The most distinctive residue of this site is an arginine in a loop of the target, followed directly by a second arginine and a glycine. The target is a DUF1893 domain-containing protein from Congzhengia, and the binder is a 68-residue minibinder.

Target sequence: MEFHVKQLLQQEGYSCVILSEDGTVFQSKKSGIAPLMDFIIKSQDKAREAADKVVGKSAALLFLKMGARRVYGQVMSEHAKKVFDAHGVNYSYGKLVPYIVNRRGDGMCPMEETVLETDDAETAYCLLCEKLKEMRNKEGTQA

Starting binder sequence: QKYDYRNSKAVAKELMRRLDKEGLKSVSIDDVKFYLERAYKQDDVVAIQLFYRALAALRSGDPNFLYY

Folding the sequences together gives this model.
């Protein structure tokens, strides 16, 4: 059985590919969790399968919220793996890492940190929305 | 910035800095591929992640891939 979303992800330029329950394929070139947020906000359907270039705990909990039953991460963190293990989501990865690093490589990705202390997908979604709002305000209107 | 160029982590951080501050054309994709292979041989999971972000930005033309 061929894993279509993984094959589509491996085409250059895509960061995220999601197969909806209705058979529609969503593809994005946006970075971070933006493709997942776009899917959650815009879609009326649940995900069936997904592939993403970077799957940390934040992405894992968002994929859980979408109802995804199978997820491929080109890079997957151990924190994400634990979420999938605990919830019976089938997963695979190209490279497993202890955690998703930040841009400088000297610490943890802020999105990974934001959800470390929760295993509840709805809680994670709210925390991530607040984190994105904070980061936007800090860069756009606050020093 | 002082760092050991034999250190995959230091190379990855410098290339990310150049891509961010000097633009996507400041770093060749072939250099990133070369250093990624070295990072794999060293099992430097931090460097590997940073080089993957650099590759994503270079292949897509979108610097937002640098921000994870």

The arginine is target R103. In the starting design, binder D20 formed a salt bridge with it, and binder D43 formed another with target K95. Between these charges, helix 3 of the binder laid V45, V46, Q49 and L50 along target V97, V101 and G105. Binder loop residues 64 to 68 reached target S31, G32 and R103.

Structures and binding outcomes alike are computed here, plausible perhaps, but not measured. Each mutant is compared with the parent, the best design up to that point.

## Mutant 1: Q49->E + S60->V

Engagement of the target by the Q49->E + S60->V variant was predicted to wane relative to the parent, which was kept. Q49, on helix 3, packed against target V75, V97 and V101 and hydrogen-bonded to the backbone of Y99 and V101. S60 had no steady contact. The model gave no reliable pose for the mutant; a likely reason is that glutamate brought a negative charge among valines.

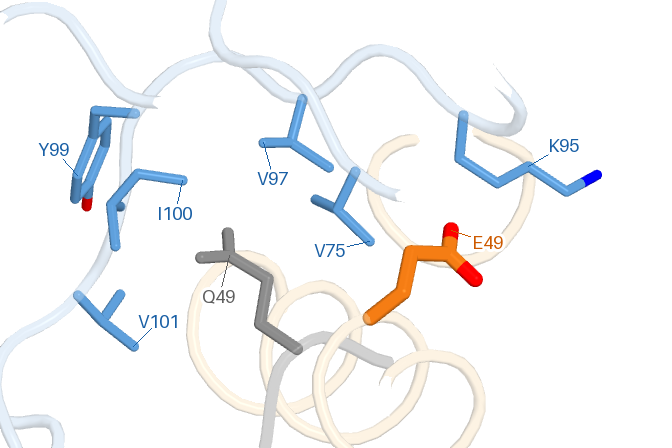
Close-up of Q49->E (old side chain gray, new one orange, target blue) with target V75, V97, Y99 and V101. In every panel, a dashed line is a polar contact in that particular model; some don't hold up in repeat predictions, and the text doesn't count them.

## Mutant 2: K13->R + L66->V

For K13->R + L66->V, the model expected binding to fall far below the parent's, so neither mutation was kept. K13, on helix 1, packed on target G105, while L66, in the C-terminal loop, only grazed R103. No trustworthy pose emerged. Arginine keeps lysine's positive charge and valine is merely smaller than leucine, so the contacts do not explain so large a drop.

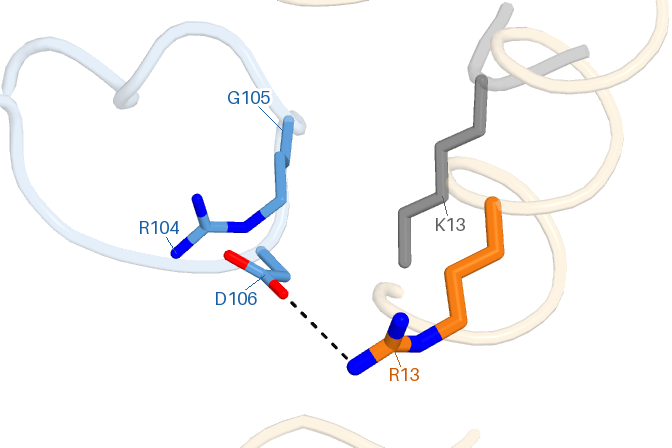
Close-up of K13->R near target R104, G105 and D106.

## Mutant 3: Y52->H + Y67->F

Looking at Y52->H + Y67->F, the predicted binding verdict was strongly unfavorable, and the parent stayed. Y52, on helix 3, packed on target Q74 and V75; Y67, in the loop, packed on R103 and hydrogen-bonded to it. The mutant's pose was too uncertain to read. Phenylalanine lacks the hydroxyl needed for that hydrogen bond, which may have contributed, but the two mutations were not separated.

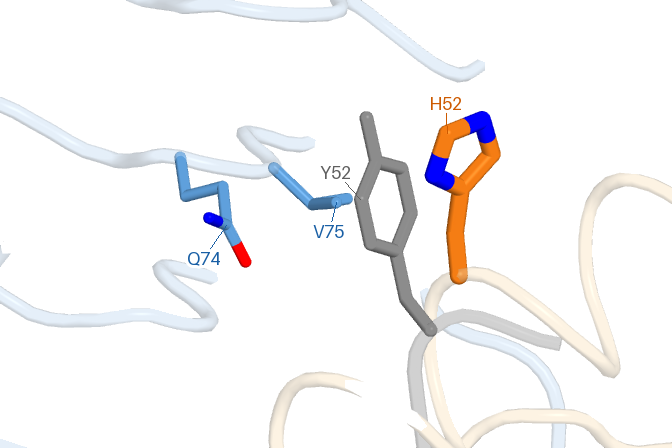
Close-up of Y52->H, laid onto the parent's pose, with target Q74 and V75.

## Mutant 4: L50->Y + R59->Y

Annotation for the binder: L50->Y + R59->Y was predicted to make it bind the target worse than the parent, which was retained. L50, on helix 3, packed on target V101 and G105, whereas R59, farther along that helix, touched nothing steadily. The new contacts could not be assigned with confidence. Tyrosine is bulkier than leucine and may have fitted poorly at position 50.

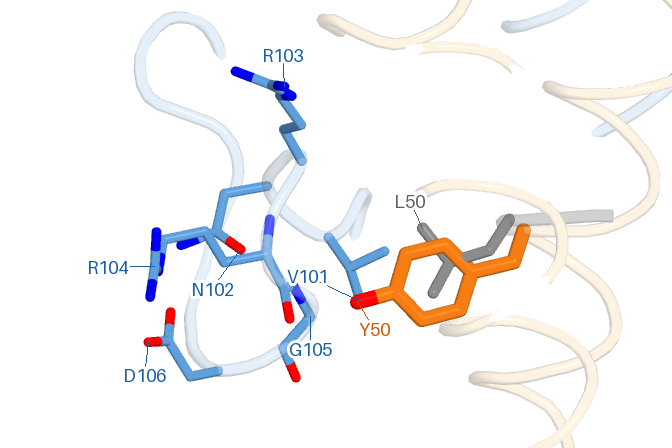
Close-up of L50->Y with target V101, R103, R104 and G105.

## Mutant 5: I48->V + R59->H

Taken together, I48->V + R59->H appeared in the prediction to favor binding strongly over the parent, and both mutations were carried forward. V48 made only slight contact, as I48 had. H59 now packed on target G13 and K29, where R59 had held nothing steadily. The pose also shifted: Y40 gained a hydrogen bond to Q74 and both packing and a backbone hydrogen bond at K95, while Q49 lost its contact with V97 and its bond to Y99. Histidine, largely uncharged at neutral pH, probably sits beside a lysine more easily than arginine does.

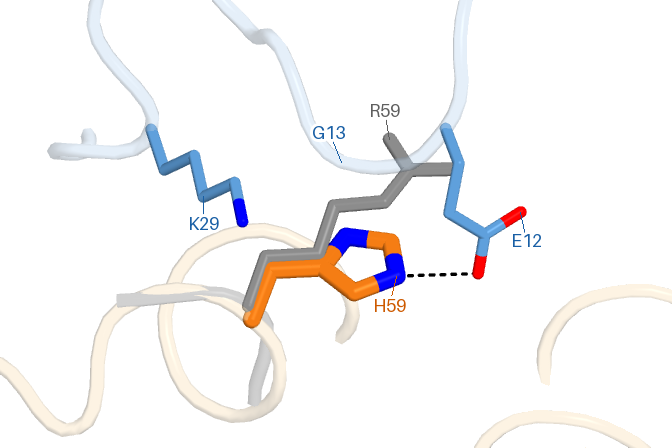
Close-up of R59->H, with the old binder laid onto the new pose, near target E12, G13 and K29.

## Mutant 6: Q49->N + F65->Y

Against the target, the Q49->N + F65->Y variant was predicted to perform far worse than the new parent, which stood. Q49 still packed on V75, I100 and V101 and hydrogen-bonded to V101's backbone; F65, in the loop, brushed S31. The model settled on no dependable pose. Asparagine has the same amide on a shorter side chain, so it may have reached the strand less well.

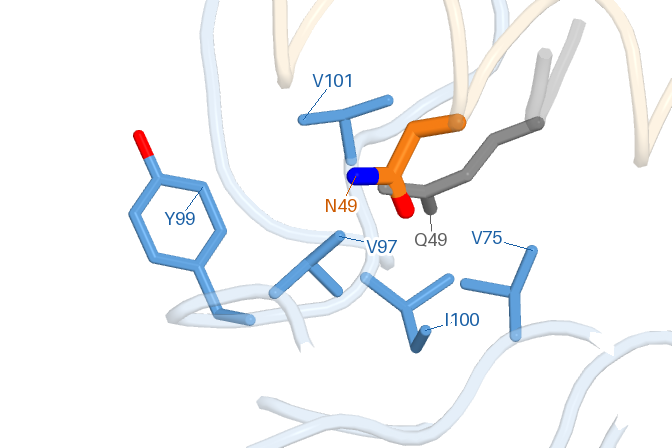
Close-up of Q49->N with target V75, I100 and V101.

## Mutant 7: E14->R + V46->K

Engagement of the target by the E14->R + V46->K variant was predicted to wane severely, and the parent was kept. E14, on helix 1, had no steady contact; V46, on helix 3, packed on target G105. The mutant's contacts could not be read reliably. Lysine probably placed an unhelpful positive charge close to the target's paired arginines.

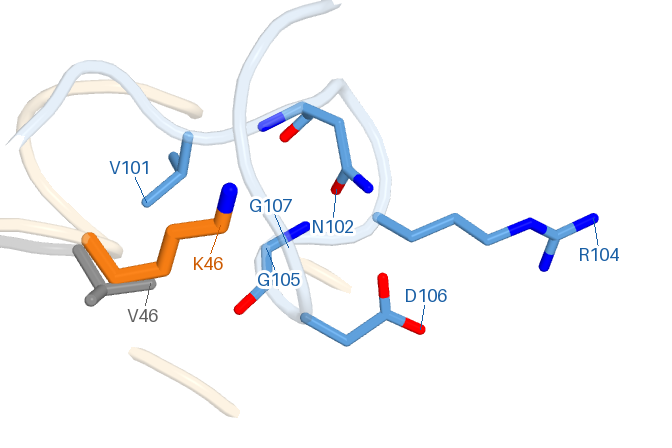
Close-up of V46->K, laid onto the parent's pose, near target V101, R104 and G105.

## Mutant 8: K13->Q + V46->K

For K13->Q + V46->K, the model expected binding to fall far below the parent's; neither mutation was kept. This time contacts were visible. Q13 hydrogen-bonded to the backbone of target R104, which K13 had only grazed, and K46 packed on V101 instead of G105. These gains did not translate into better predicted binding. Lysine's charge near the arginines again offers a plausible reason, though not a proven one.

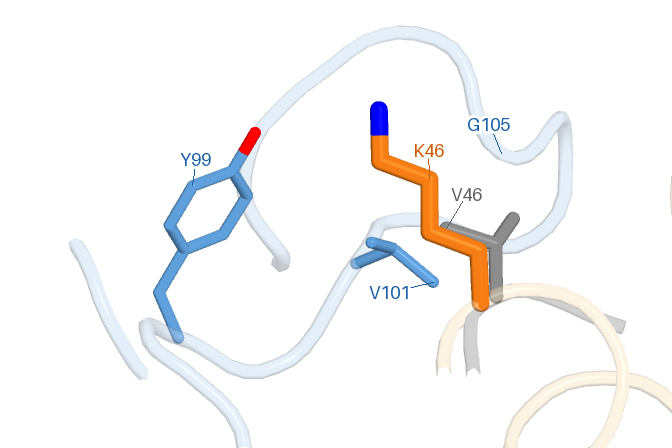
Close-up of V46->K with target Y99, V101 and G105.

## Mutant 9: Y40->E + H59->N

Looking at Y40->E + H59->N, the predicted verdict was strongly unfavorable, and the parent remained. Y40, on helix 2, had bonded to Q74 and packed on K95; E40 merely grazed K95, despite its opposite charge. N59 likewise only brushed G13 and K29, where H59 had packed. Both mutations replaced an aromatic ring with a smaller polar group, which probably cost surface contact.

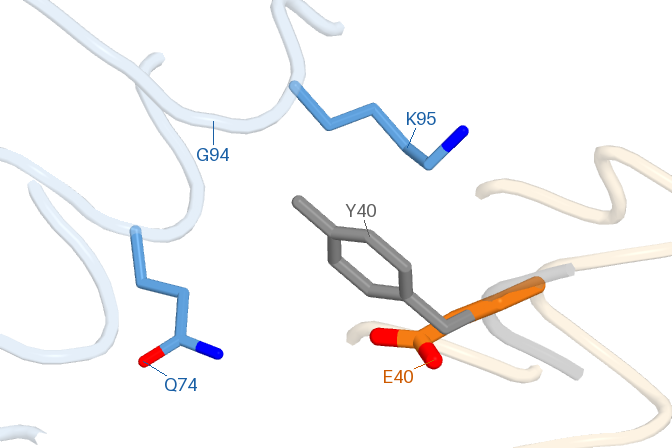
Close-up of Y40->E with target Q74, G94 and K95.

## Mutant 10: D62->Y + L66->I

Annotation for the binder: D62->Y + L66->I was predicted to make it bind the target far worse than the parent, which was retained. Both positions lie in the C-terminal loop. D62 had no steady contact, and L66 only grazed target R103. With no confident placement of the mutant and so little contact beforehand, the size of the drop is unexplained.

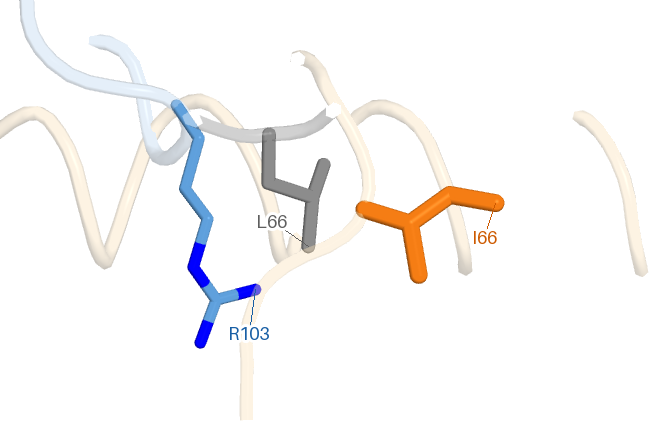
Close-up of L66->I, laid onto the parent's pose, with target R103.

## Mutant 11: Y35->L + R53->M

Taken together, Y35->L + R53->M appeared in the prediction to favor binding over the parent, and both were carried forward. Position 35, on helix 2, had no steady contact before or after. On helix 3, R53 had packed on N102 and hydrogen-bonded to V101's backbone; M53 instead packed on V101 and R103. Nearby, Q49 regained its bond to Y99's backbone and L66 packed on R136. Methionine probably helped by removing a positive charge beside target R103.

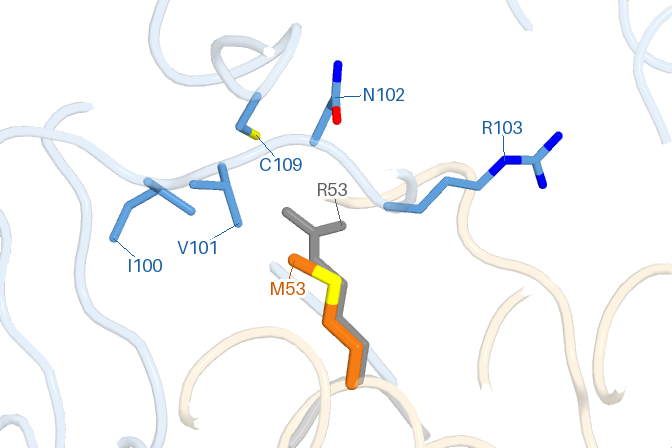
Close-up of R53->M with target V101, N102 and R103.

## Mutant 12: Y40->F + A57->V

Against the target, the Y40->F + A57->V variant was predicted to perform worse than the parent, which now carried L35 and M53 and stayed in place. F40 kept both the packing and the backbone hydrogen bond at K95. V57, on helix 3, lost A57's slight touch on S31, and Y67 lost its backbone bond with I33. These small changes do not clearly account for the result.

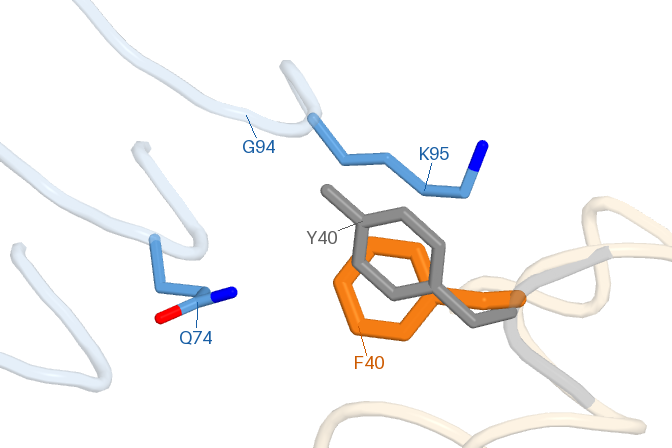
Close-up of Y40->F with target Q74, G94 and K95.

## Mutant 13: K13->P + Y67->M

Engagement of the target by the K13->P + Y67->M variant was predicted to wane, and the parent was kept. Y67 had packed on target G32, I33, A34 and L132 and hydrogen-bonded to R136; M67 packed only on M135. P13 lost K13's packing on G105. Methionine has neither ring nor hydroxyl, a probable part of the loss.

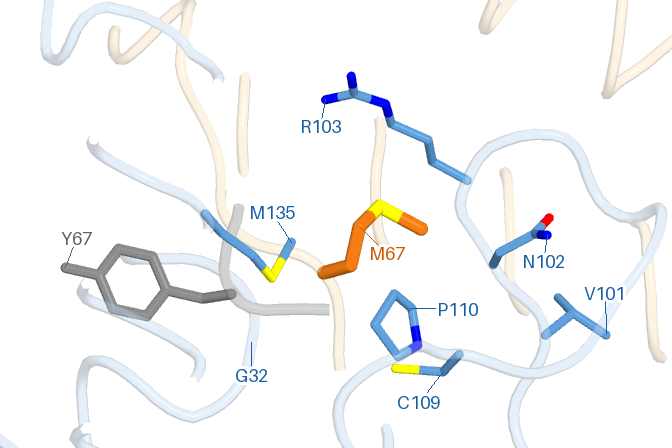
Close-up of Y67->M with target G32, R103, P110 and M135.

## Mutant 14: M16->I + Y67->A

For M16->I + Y67->A, the model expected binding to fall below the parent's, so neither mutation was kept. M16, on helix 1, had packed on target R103, which I16 only grazed. A67 gave up all of Y67's contacts for a faint touch on M111. Alanine is probably too small to fill the tyrosine's place.

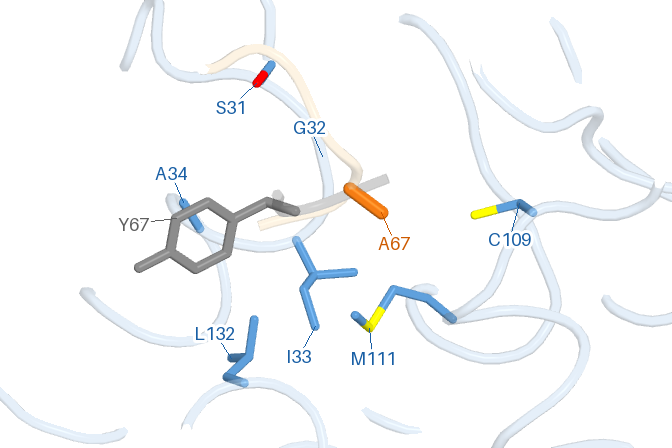
Close-up of Y67->A with target G32, I33, A34 and L132.

## Mutant 15: H59->T + N64->Y

Looking at H59->T + N64->Y, the predicted verdict was unfavorable, and the parent stood. T59 still packed on target K29 but lost G13. Y64, in the loop, lost N64's slight touches on S31 and E139, while Y67 let go of I33 and A34. Threonine's smaller, non-aromatic side chain may have covered less of the target.

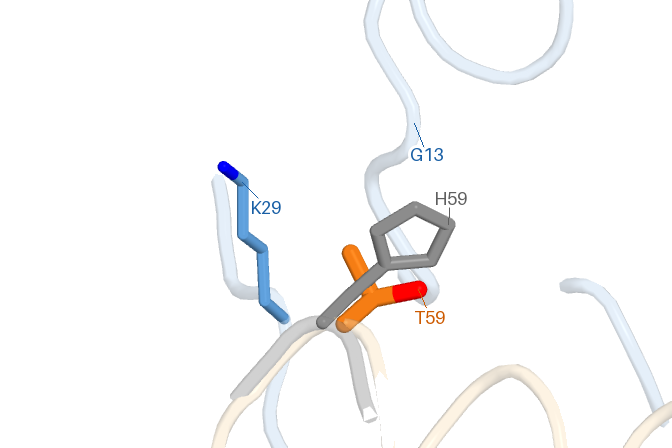
Close-up of H59->T with target G13 and K29.

## Mutant 16: L50->V + A56->F

Annotation for the binder: L50->V + A56->F was predicted to make it bind the target far worse than the parent, which was retained. L50 had packed on R103 and G105; V50 only skimmed residues 101 to 105. F56, also on helix 3, packed on S15, S31 and K53, more than A56's single contact with S31. The smaller valine probably filled its position poorly, and the added phenylalanine contacts did not compensate.

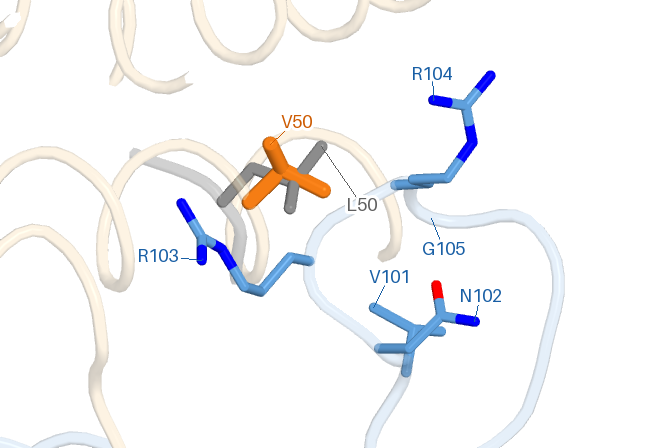
Close-up of L50->V with target V101, R103, R104 and G105.

## Mutant 17: Q49->R + A56->I

Taken together, Q49->R + A56->I appeared in the prediction to disfavor binding strongly, and the parent was kept. Q49 packed on V75, I100 and V101 and bonded to the backbone of Y99 and V101; A56 packed on S31. The mutant had no pose worth interpreting. Arginine is larger and charged, probably a poor exchange for glutamine here.

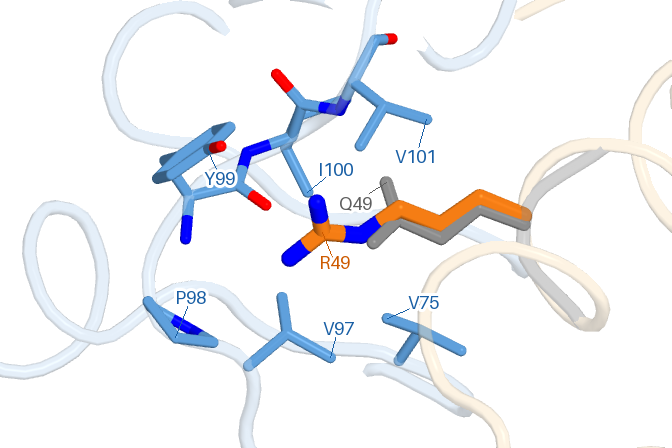
Close-up of Q49->R, laid onto the parent's pose, with target V75, Y99, I100 and V101.

## Mutant 18: K13->H + D20->W

Against the target, the K13->H + D20->W variant was predicted to perform far worse than the parent, which was kept. H13 exchanged packing on G105 for a hydrogen bond to R104's backbone. W20, on helix 1, still packed on target R103, but without D20's salt bridge. Losing that charge pairing is a likely contributor.

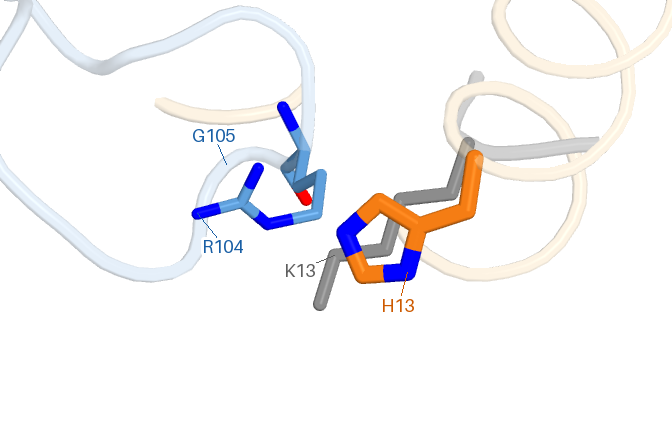
Close-up of K13->H with target R104 and G105.

## The best design

The best design was therefore the parent from mutant 11, carrying Y35->L, I48->V, R53->M and R59->H. It was predicted to bind far better than the start.

Final binder sequence: QKYDYRNSKAVAKELMRRLDKEGLKSVSIDDVKFLLERAYKQDDVVAVQLFYMALAALHSGDPNFLYY

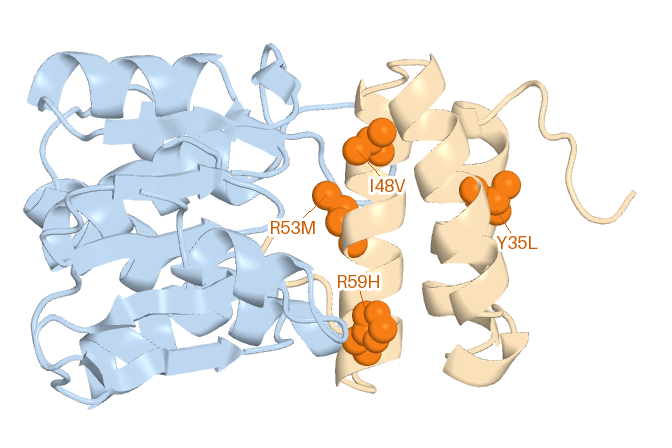
The whole final complex, target pale blue and binder pale orange, with the side chains that differ from the start as orange spheres.

## What this target wants from a binder

The predictions favor a helix 3 that lies along target V75 and residues 99 to 105. Position 49 wants an uncharged, glutamine-length side chain that can both pack and hydrogen-bond to backbone; glutamate, asparagine and arginine all fared worse. Position 50 seems to want leucine, with tyrosine and valine both poorer. Methionine suits position 53, and histidine suits 59 better than any alternative tried.

Around the arginines, the predictions favor acidic D20 and argue against lysine at position 46. D43, facing target K95, looks worth keeping but was never varied. In the loop, Y67 should keep both ring and hydroxyl, since phenylalanine, methionine and alanine all accompanied losses. Tyrosine at 40, lysine at 13 and leucine at 66 also look best left alone, though the contacts explain these less well.

Since every mutant combined two mutations, these lessons are leanings, not isolated effects.